The surface this antibody Fv covers on its target, a TetR family transcriptional regulator from Nocardia, combines helical segments with a stretch of strand and loop. Structures and changes in binding are all computed predictions, and none has been measured.

Target sequence: MSALWPAIKATPERQVRTLEATIAALRRRWDGRADCVADPAVSALFRDLDTEVAAYLQLCAERSQTQWIEPVEAIAAYVVAVMQGTILRWLADCDDETTLVVFDDLVSTLTTKAVDL

Starting design: VH: EVQLQESGPSLVKPSQTLSLTCSVTGDSVTSGYWSWIRKFPGNKLEYMGYINKSGSAYYHPSLKSRISITRDTSKNQYYLQLNSVTTEDTATYYCASYLKDVWGAGTTVTVSS VL: DIVLTQSPATLSVTPGDSVSLSCRASQSVFSALHWYQQKSHESPRLLIKYASYRDSGIPSRFSGSGSGTDFTLSINSVETEDFGMYFCQQSFLSPLTFGGGTKLEIK

Structure prediction before any mutation:
């Protein structure tokens, strides 16, 4: 995670475009509405992000000869939620220190979900 | 040593609700992920769903409208409830730990008039 | 859903033969594929986890290989207690799915 943050930080326009497209799609659906209706395109985006993170988590486990004791897709969704929320905050305040603290806490949490093979 | 034991009826009539209990000994029902898996006649296995450490459950999409997996932390048990059963729900039902390879002995449930 | 296709459906062998069972996934599951054995009137038993790691207490005649979409369970010198059903199961994405099984039977 901490090694991943410099790569994310180096691509701020990509991160802004991803979040901007997500917010724009959701805003169009929520104008004048009081209920939650899933957006197929945005749902597919998050499913793709979850799958990419799940693949990364699986590769990390293979390289360290560990296994996840919780379903990897649930761990991936948690990671995606933290990353998206943290990137949104960083785009607003440019606070690198808070961002790194959040990612360190995320990594610490993930280590509790893996055991040696 | 962790042990799992299924209990419940062996015969259920169509349109009724199937209710099964898994008793967990040697571990806490709150410290792991606990599953229900069934084996149909013809040796086909289906992963029905699981309950996580916080008590939230995940369900196979084909069952989502009629399945419930819950727990009772004071009894150290978790439960399967399957509504509106048909003869196609006839199977051996297993409780199992997620990837820790602890399985109950299984309980055969027949859905018949 | 990730579909796991096992082949052959039935494999008839004589004790002492060496065999290979195939499991093919409809999309990559990386190494998150596991092999179970189920003998008559018993619960499933984990043999191989994460494609190639034998579970504790599993005899060395069982081995697994593969990654991505193509996986193999190998049994060197089949013993009489090895006859039964063999299932693969993926744990990469929900819903978690099993293969259709391979029956290993005496010739």
């Amino acid at each position: 995670m901490s090694a991943l943050w410099p790569a994310i930080k180096a691509t701020p326009e990509r991160q802004v475009r991803t979040l901007e497209a997500t917010i724009a799609a959701l805003r169009r659906r929520w104008d004048g509405r009081a209920d939650c209706v899933a957006d197929p395109a945005v749902s597919a985006l998050f499913r793709d992000l979850d799958t990419e993170v799940a693949a990364y988590l699986q590769l990390c486990a293979e390289r360290s000869q560990t296994q996840w004791i919780e379903p990897v897709e649930a761990i991936a969704a948690y990671v995606v939620a933290v990353m998206q929320g943290t990137i949104l905050r960083w785009l607003a305040d440019c606070d690198d220190e808070t961002t790194l603290v959040v990612f360190d806490d995320l990594v610490s949490t993930l280590t509790t979900k893996a055991v040696d093979l | 040593e962790v042990q799992l034991q299924e209990s419940g009826p062996s015969l259920v009539k169509p349109s009724q609700t199937l209710s099964l209990t898994c008793s967990v000994t040697g571990d806490s029902v709150t410290s792991g992920y606990w599953s229900w898996i069934r084996k149909f006649p013809g040796n086909k296995l289906e992963y029905m769903g699981y309950i996580n450490k916080s008590g939230s459950a995940y369900y196979h999409p084909s069952l989502k409208s009629r399945i419930s997996i819950t727990r009772d932390t004071s009894k150290n048990q978790y439960y399967l409830q399957l509504n509106s059963v048909t003869t196609e729900d006839t199977a051996t039902y297993y409780c199992a730990s997620y990837l820790k390879d602890v399985w109950g002995a299984g309980t055969t449930v027949t859905v018949s008039s | 859903d990730i579909v796991l296709t096992q082949s052959p459906a039935t494999l008839s062998v004589t004790p002492g033969d060496s065999v290979s069972l195939s499991c093919r996934a409809s999309q990559s599951v990386f190494s998150a594929l596991h092999w179970y054995q189920q003998k008559s009137h018993e619960s499933p038993r984990l043999l191989i986890k994460y494609a190639s790691y034998r579970d504790s207490g599993i005899p060395s005649r069982f081995s697994g290989s593969g990654s991505g979409t193509d996986f193999t369970l190998s049994i060197n010198s089949v013993e009489t207690e090895d006859f039964g059903m063999y299932f693969c199961q993926q744990s990469f994405l929900s819903p978690l799915t099993f293969g259709g099984g391979t029956k290993l039977e005496i010739k």

Numbering runs sequentially along each chain. The starting design has no reliably modelled pose, and each variant is built on and compared with the best design so far.

Does binding rise after light-chain Tyr50→Ser + Tyr53→His? Both positions lie in CDR-L2, with no dependable starting contacts.

Prediction: Yes, it rises, and both substitutions are kept. Ser50 and His53 rest against target Leu117, and His53 hydrogen-bonds to target Gln65. Smaller side chains may let this loop settle, though neither can be credited alone.

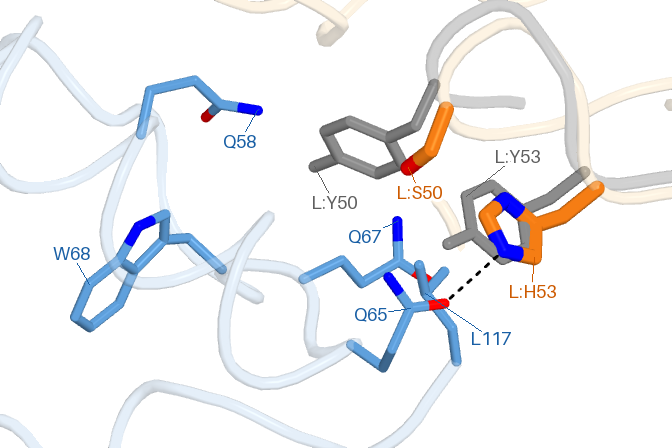
Light-chain Tyr50→Ser + Tyr53→His near target Gln65 and Leu117, with old side chains gray, new ones orange and target residues blue. Only one of the repeated predictions is pictured each time, with dashes for its possible hydrogen bonds; the text counts only contacts that most of the models share.

Would heavy-chain Tyr33→Phe + Tyr98→Phe mature affinity? Tyr33 in CDR-H1 hydrogen-bonds to target Glu70, while Tyr98 in CDR-H3 lies against target Ile69, Glu70 and Pro71.

Prediction: No, affinity stays about flat, and both tyrosines remain. Phe33 gives up the hydrogen bond but touches Glu70 and Pro71, and Phe98 keeps its neighbours. The rings seem to matter more than the hydroxyls.

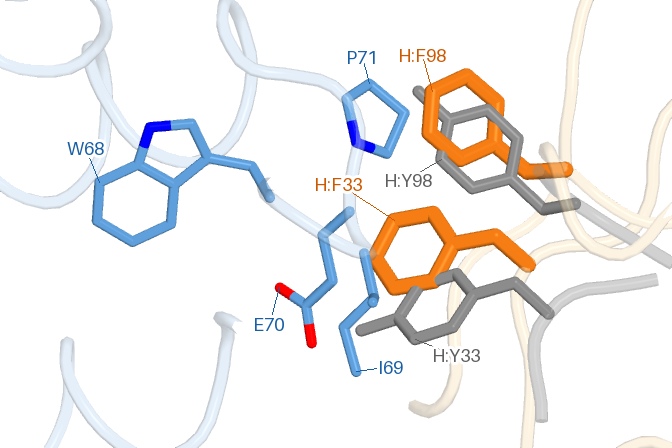
Heavy-chain Tyr33→Phe + Tyr98→Phe beside target Ile69, Glu70 and Pro71.

Does heavy-chain Tyr50→Thr + light-chain Ser50→Phe cost us any binding? Tyr50 in CDR-H2 contacts target Pro71, and Ser50 contacts target Leu117.

Prediction: Yes, binding is lost, and the pair is dropped. No reliable pose remains. Removing a ring from the proline or restoring bulk to CDR-L2 could be responsible.

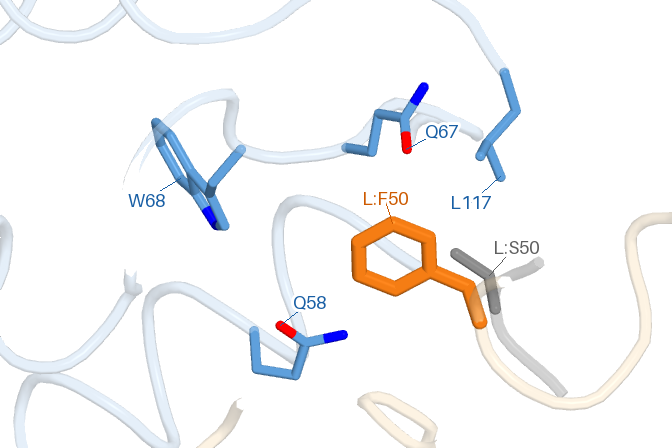
Light-chain Ser50→Phe near target Gln58, Gln67 and Leu117.

Does binding rise after heavy-chain Tyr98→Asn + light-chain Phe30→Gln? Tyr98 covers target Ile69 through Pro71, and Phe30 in CDR-L1 meets target Ala55, Gln58 and Leu59.

Prediction: No, it stays about level, so neither is kept. Asn98 trades its packing for a hydrogen bond to the Ile69 backbone, and Gln30 loses Leu59. Heavy-chain Tyr33 and Leu99 gain contacts, perhaps offsetting lost hydrogen bonds between light-chain Ser94 and target Glu73.

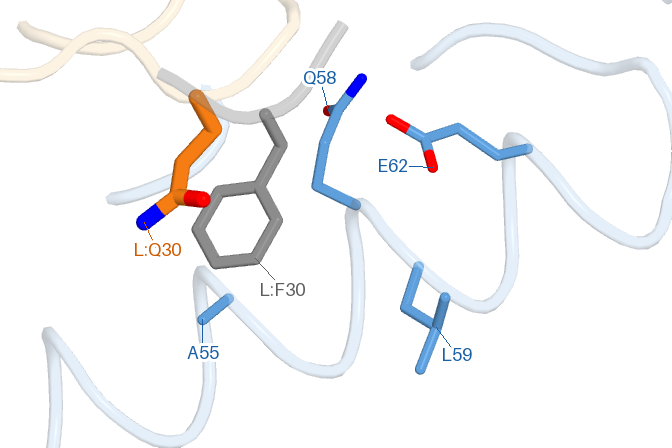
Light-chain Phe30→Gln beside target Ala55, Gln58 and Leu59.

Would light-chain Lys49→Phe + Ser94→Tyr mature affinity? Framework Lys49 touches target Leu117, and Ser94 in CDR-L3 hydrogen-bonds to target Glu73 through both backbone and side chain.

Prediction: No, it erodes affinity, and both are discarded. The model finds no dependable pose. Tyrosine may be too long to reproduce serine's close bonding, though Phe49 could also be at fault.

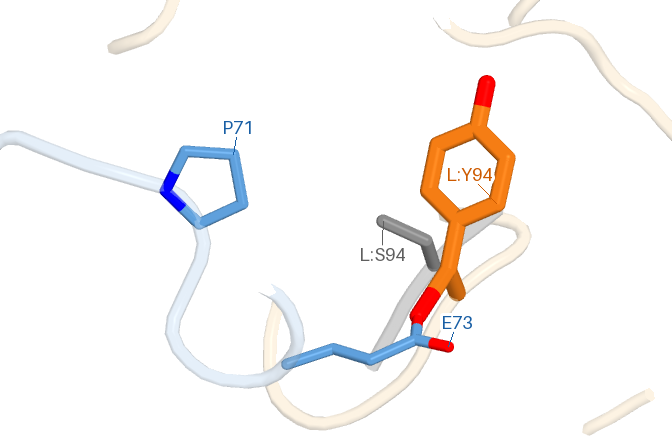
Light-chain Ser94→Tyr near target Pro71 and Glu73.

Does light-chain Ser31→Asn cost us any binding? This CDR-L1 serine hydrogen-bonds to target Glu62 through backbone and side chain.

Prediction: No, it gains binding and is carried forward. Asn31 still touches Glu62 but now hydrogen-bonds to target Gln58. Its longer amide probably suits the glutamine, even at the price of the earlier bonds.

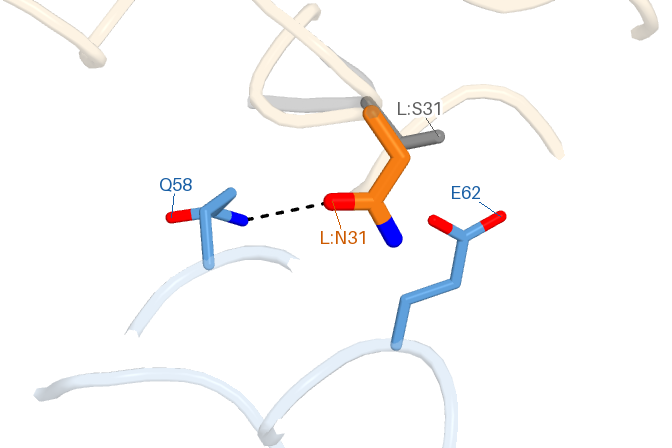
Light-chain Ser31→Asn beside target Gln58 and Glu62.

Does binding rise after light-chain Phe30→Val + Leu96→Tyr? Phe30 sits against target Ala55, Gln58 and Leu59, while Leu96 in CDR-L3 makes no consistent contact.

Prediction: Yes, it rises, and both are adopted. Val30 covers the same residues with less bulk, and Tyr96 reaches target Glu73 to pack and hydrogen-bond. That new contact is a plausible cause, although the substitutions are not tested separately.

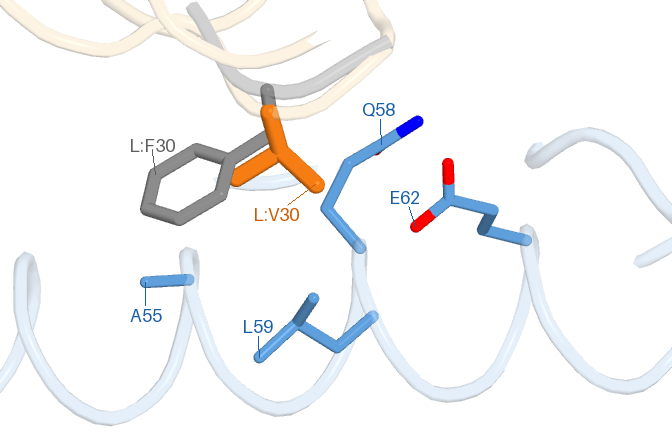
Light-chain Phe30→Val beside target Ala55, Gln58 and Leu59.

Would heavy-chain Tyr33→Ser + Leu99→Ile mature affinity? Tyr33 hydrogen-bonds to target Glu70 and touches Pro71, and Leu99 in CDR-H3 contacts target Gln67.

Prediction: No, affinity stays about flat, and the pair is set aside. Ser33 only grazes target Ile69, Ile99 scarcely reaches Gln67, and light-chain Tyr96 loses target Glu73. These thinner contacts do not explain the steady result.

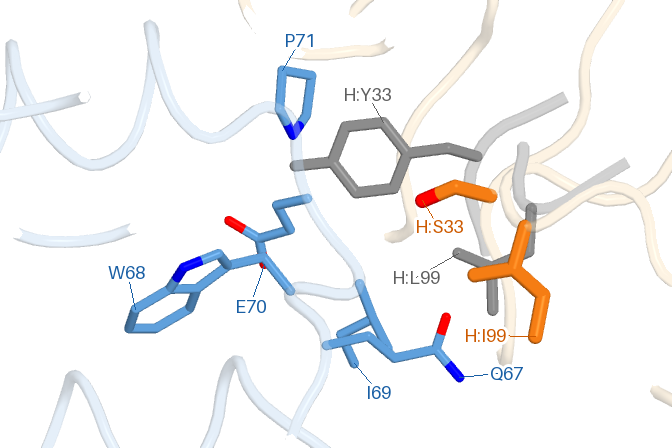
Heavy-chain Tyr33→Ser + Leu99→Ile near target Gln67, Ile69, Glu70 and Pro71.

Does heavy-chain Tyr50→Phe + light-chain Val30→Asp cost us any binding? Tyr50 rests on target Pro71, and Val30 on target Ala55, Gln58 and Leu59.

Prediction: Yes, much binding is lost, and neither is kept. No credible pose emerges. A carboxylate on a largely nonpolar patch near target Glu62 is the likelier cause, but the missing tyrosine hydroxyl may contribute.

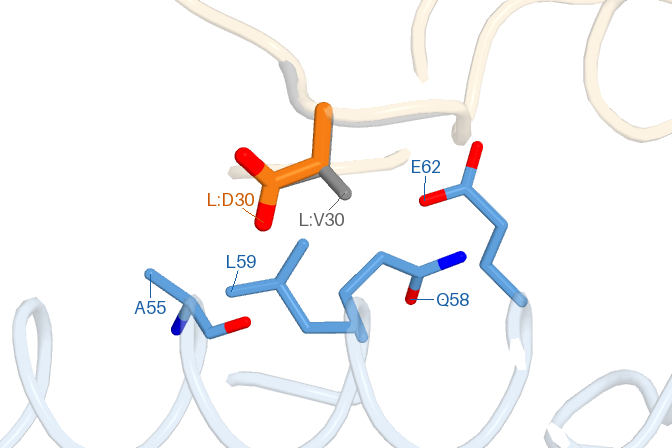
Light-chain Val30→Asp, laid onto the earlier design's pose, near target Ala55, Gln58, Leu59 and Glu62.

Does binding rise after heavy-chain Tyr33→His + light-chain Leu93→Ile? Tyr33 engages target Glu70 and Pro71, while Leu93 in CDR-L3 just brushes target Thr51 and Glu73.

Prediction: No, it stays about level, and the original residues remain. His33 makes only glancing contact with target Ile69 and Glu70, Ile93 stays peripheral, and light-chain Tyr96 loses Glu73. Position 33 again appears tolerant.

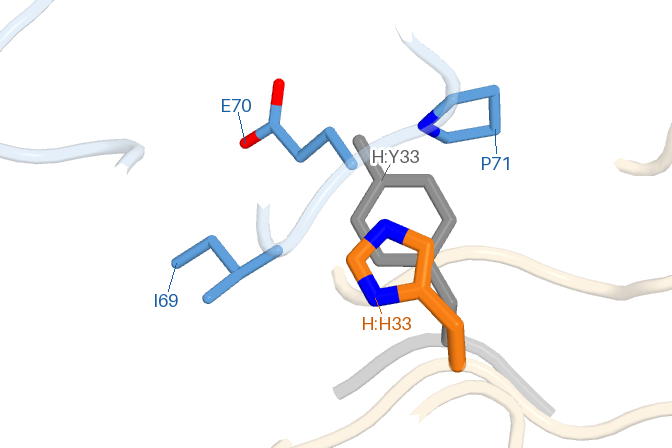
Heavy-chain Tyr33→His near target Ile69, Glu70 and Pro71.

Would light-chain Asn31→Asp + Ser50→Asp mature affinity? Asn31 hydrogen-bonds to target Gln58 beside Glu62, and Ser50 touches target Leu117.

Prediction: No, it erodes affinity, and both are dropped. Each aspartate hydrogen-bonds to Gln58, but Asp31 sits near the like charge of Glu62, Asp50 leaves Leu117, and light-chain Tyr96 loses target Glu73. Repulsion and lost contacts probably outweigh the added bond.

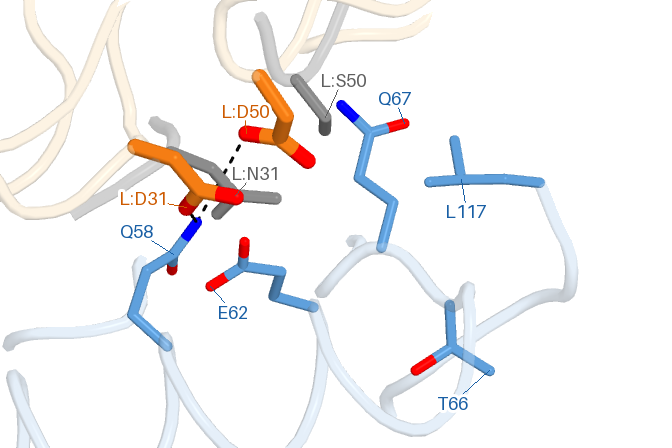
Light-chain Asn31→Asp + Ser50→Asp near target Gln58, Glu62 and Leu117.

Does heavy-chain Leu99→Ile + light-chain Ala32→Phe cost us any binding? Leu99 contacts target Gln67, and Ala32 in CDR-L1 lies against target Gln58.

Prediction: Yes, the loss is large, and the variant is discarded. Its pose cannot be modelled reliably. Since Ile99 is tolerated in an earlier variant, crowding by Phe32 is the likelier explanation.

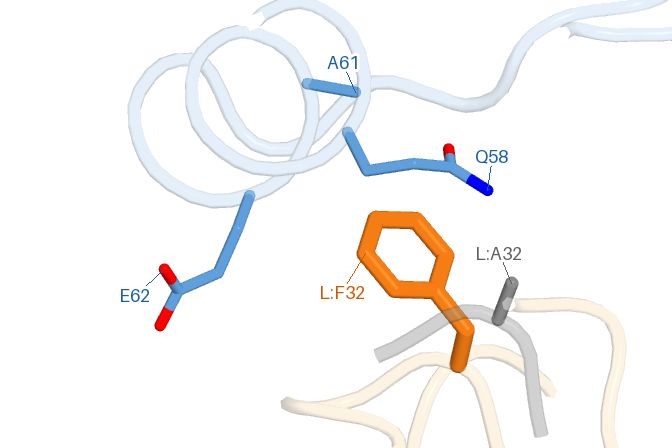
Light-chain Ala32→Phe near target Gln58, Ala61 and Glu62.

Does binding rise after heavy-chain Leu99→Ile + light-chain Ser91→Asn? Leu99 meets target Gln67, while Ser91 in CDR-L3 grazes target Val72.

Prediction: Yes, it rises, and both are carried forward. Ile99 now sits against target Ile69, and Asn91 lightly touches Val72 and Glu73. The nonpolar pairing may help, but Ile99 brings no gain in its other combinations, so the credit stays with the pair.

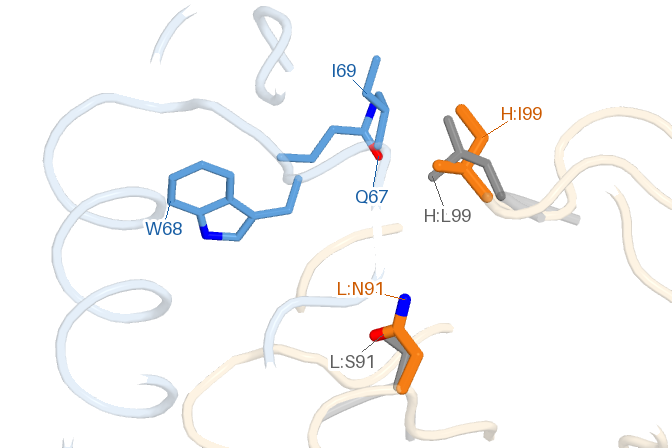
Heavy-chain Leu99→Ile + light-chain Ser91→Asn, shown with target Gln67, Trp68 and Ile69.

Would heavy-chain Lys53→Arg + light-chain Leu93→Gln mature affinity? Lys53 in CDR-H2 forms a salt bridge with target Glu70, and Leu93 skims target Thr51 and Glu73.

Prediction: No, affinity stays about flat, and neither is adopted. Arg53 preserves the bridge and adds packing, Gln93 remains marginal, and light-chain Tyr96 loses Glu73. The small changes may cancel.

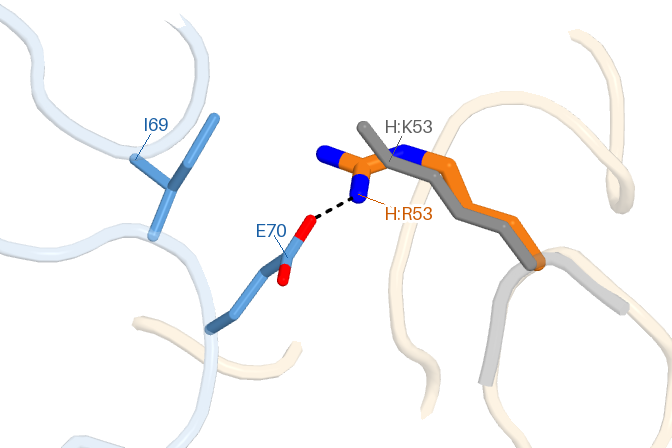
Heavy-chain Lys53→Arg beside target Ile69 and Glu70.

Does light-chain Ala32→Asn + Tyr96→Arg cost us any binding? Ala32 touches target Gln58, and Tyr96 packs against and hydrogen-bonds to target Glu73.

Prediction: Yes, binding is lost, so both are dropped. Asn32 adds a hydrogen bond to Gln58 and Arg96 forms a salt bridge with Glu73, so the contacts do not readily explain the loss. Tight space at 32 or the missing ring at 96 may matter.

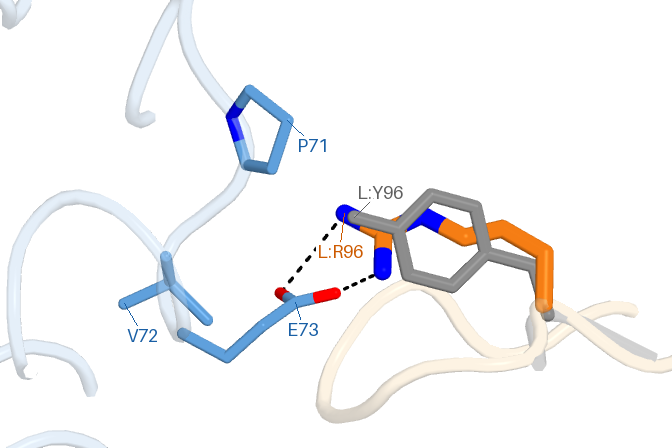
Light-chain Tyr96→Arg near target Pro71, Val72 and Glu73.

Does binding rise after heavy-chain Lys53→Arg alone? The lysine pairs with target Glu70.

Prediction: No, it stays about level, and lysine remains. Arg53 keeps the salt bridge and packs against Glu70, but also approaches positively charged target Lys113, which may offset any benefit.

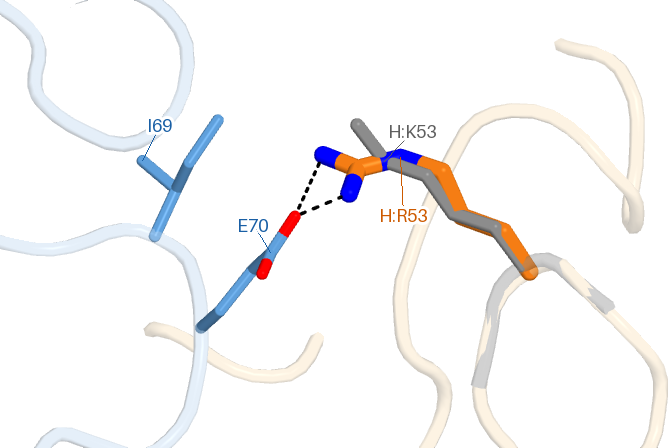
Heavy-chain Lys53→Arg near target Ile69 and Glu70.

The best design overall carries heavy-chain Leu99→Ile and light-chain Phe30→Val + Ser31→Asn + Tyr50→Ser + Tyr53→His + Ser91→Asn + Leu96→Tyr. It is predicted to bind far better than the start, with moderate confidence in the modelled interface.

Final design: VH: EVQLQESGPSLVKPSQTLSLTCSVTGDSVTSGYWSWIRKFPGNKLEYMGYINKSGSAYYHPSLKSRISITRDTSKNQYYLQLNSVTTEDTATYYCASYIKDVWGAGTTVTVSS VL: DIVLTQSPATLSVTPGDSVSLSCRASQSVVNALHWYQQKSHESPRLLIKSASHRDSGIPSRFSGSGSGTDFTLSINSVETEDFGMYFCQQNFLSPYTFGGGTKLEIK

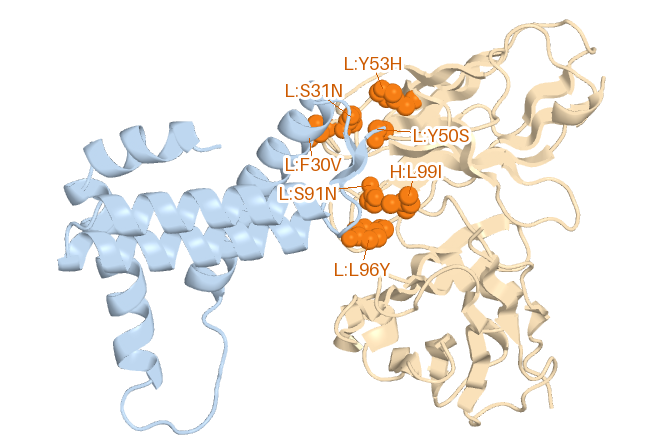
The whole final complex, with the target pale blue, the binder pale orange and side chains that differ from the start as orange spheres.

Against the target helix bearing Ala55, Gln58 and Glu62, the predictions favor compact, uncharged light-chain residues: nonpolar Val30, the amide of Asn31 and small Ala32, with the ring of Phe92 alongside. Near target Gln65 and Leu117, they favor light-chain Ser50 and His53, supported by Lys49. Target Glu73 takes hydrogen bonds from light-chain Ser94 and Tyr96, although several variants lose the tyrosine contact with little predicted cost.

Over target Ile69 through Pro71, the favored heavy chain supplies nonpolar Ile99, rings at 33, 50 and 98, and a positive charge at 53 for Glu70. Of these, 33 and 98 appear forgiving, and lysine or arginine serves at 53.

The predictions argue against acidic residues at light-chain 30, 31 and 50, added bulk at light-chain 32, 50 and 94, and replacing heavy-chain Tyr50, though each warning rests on paired substitutions. An extra hydrogen bond or salt bridge does not by itself ensure better predicted binding.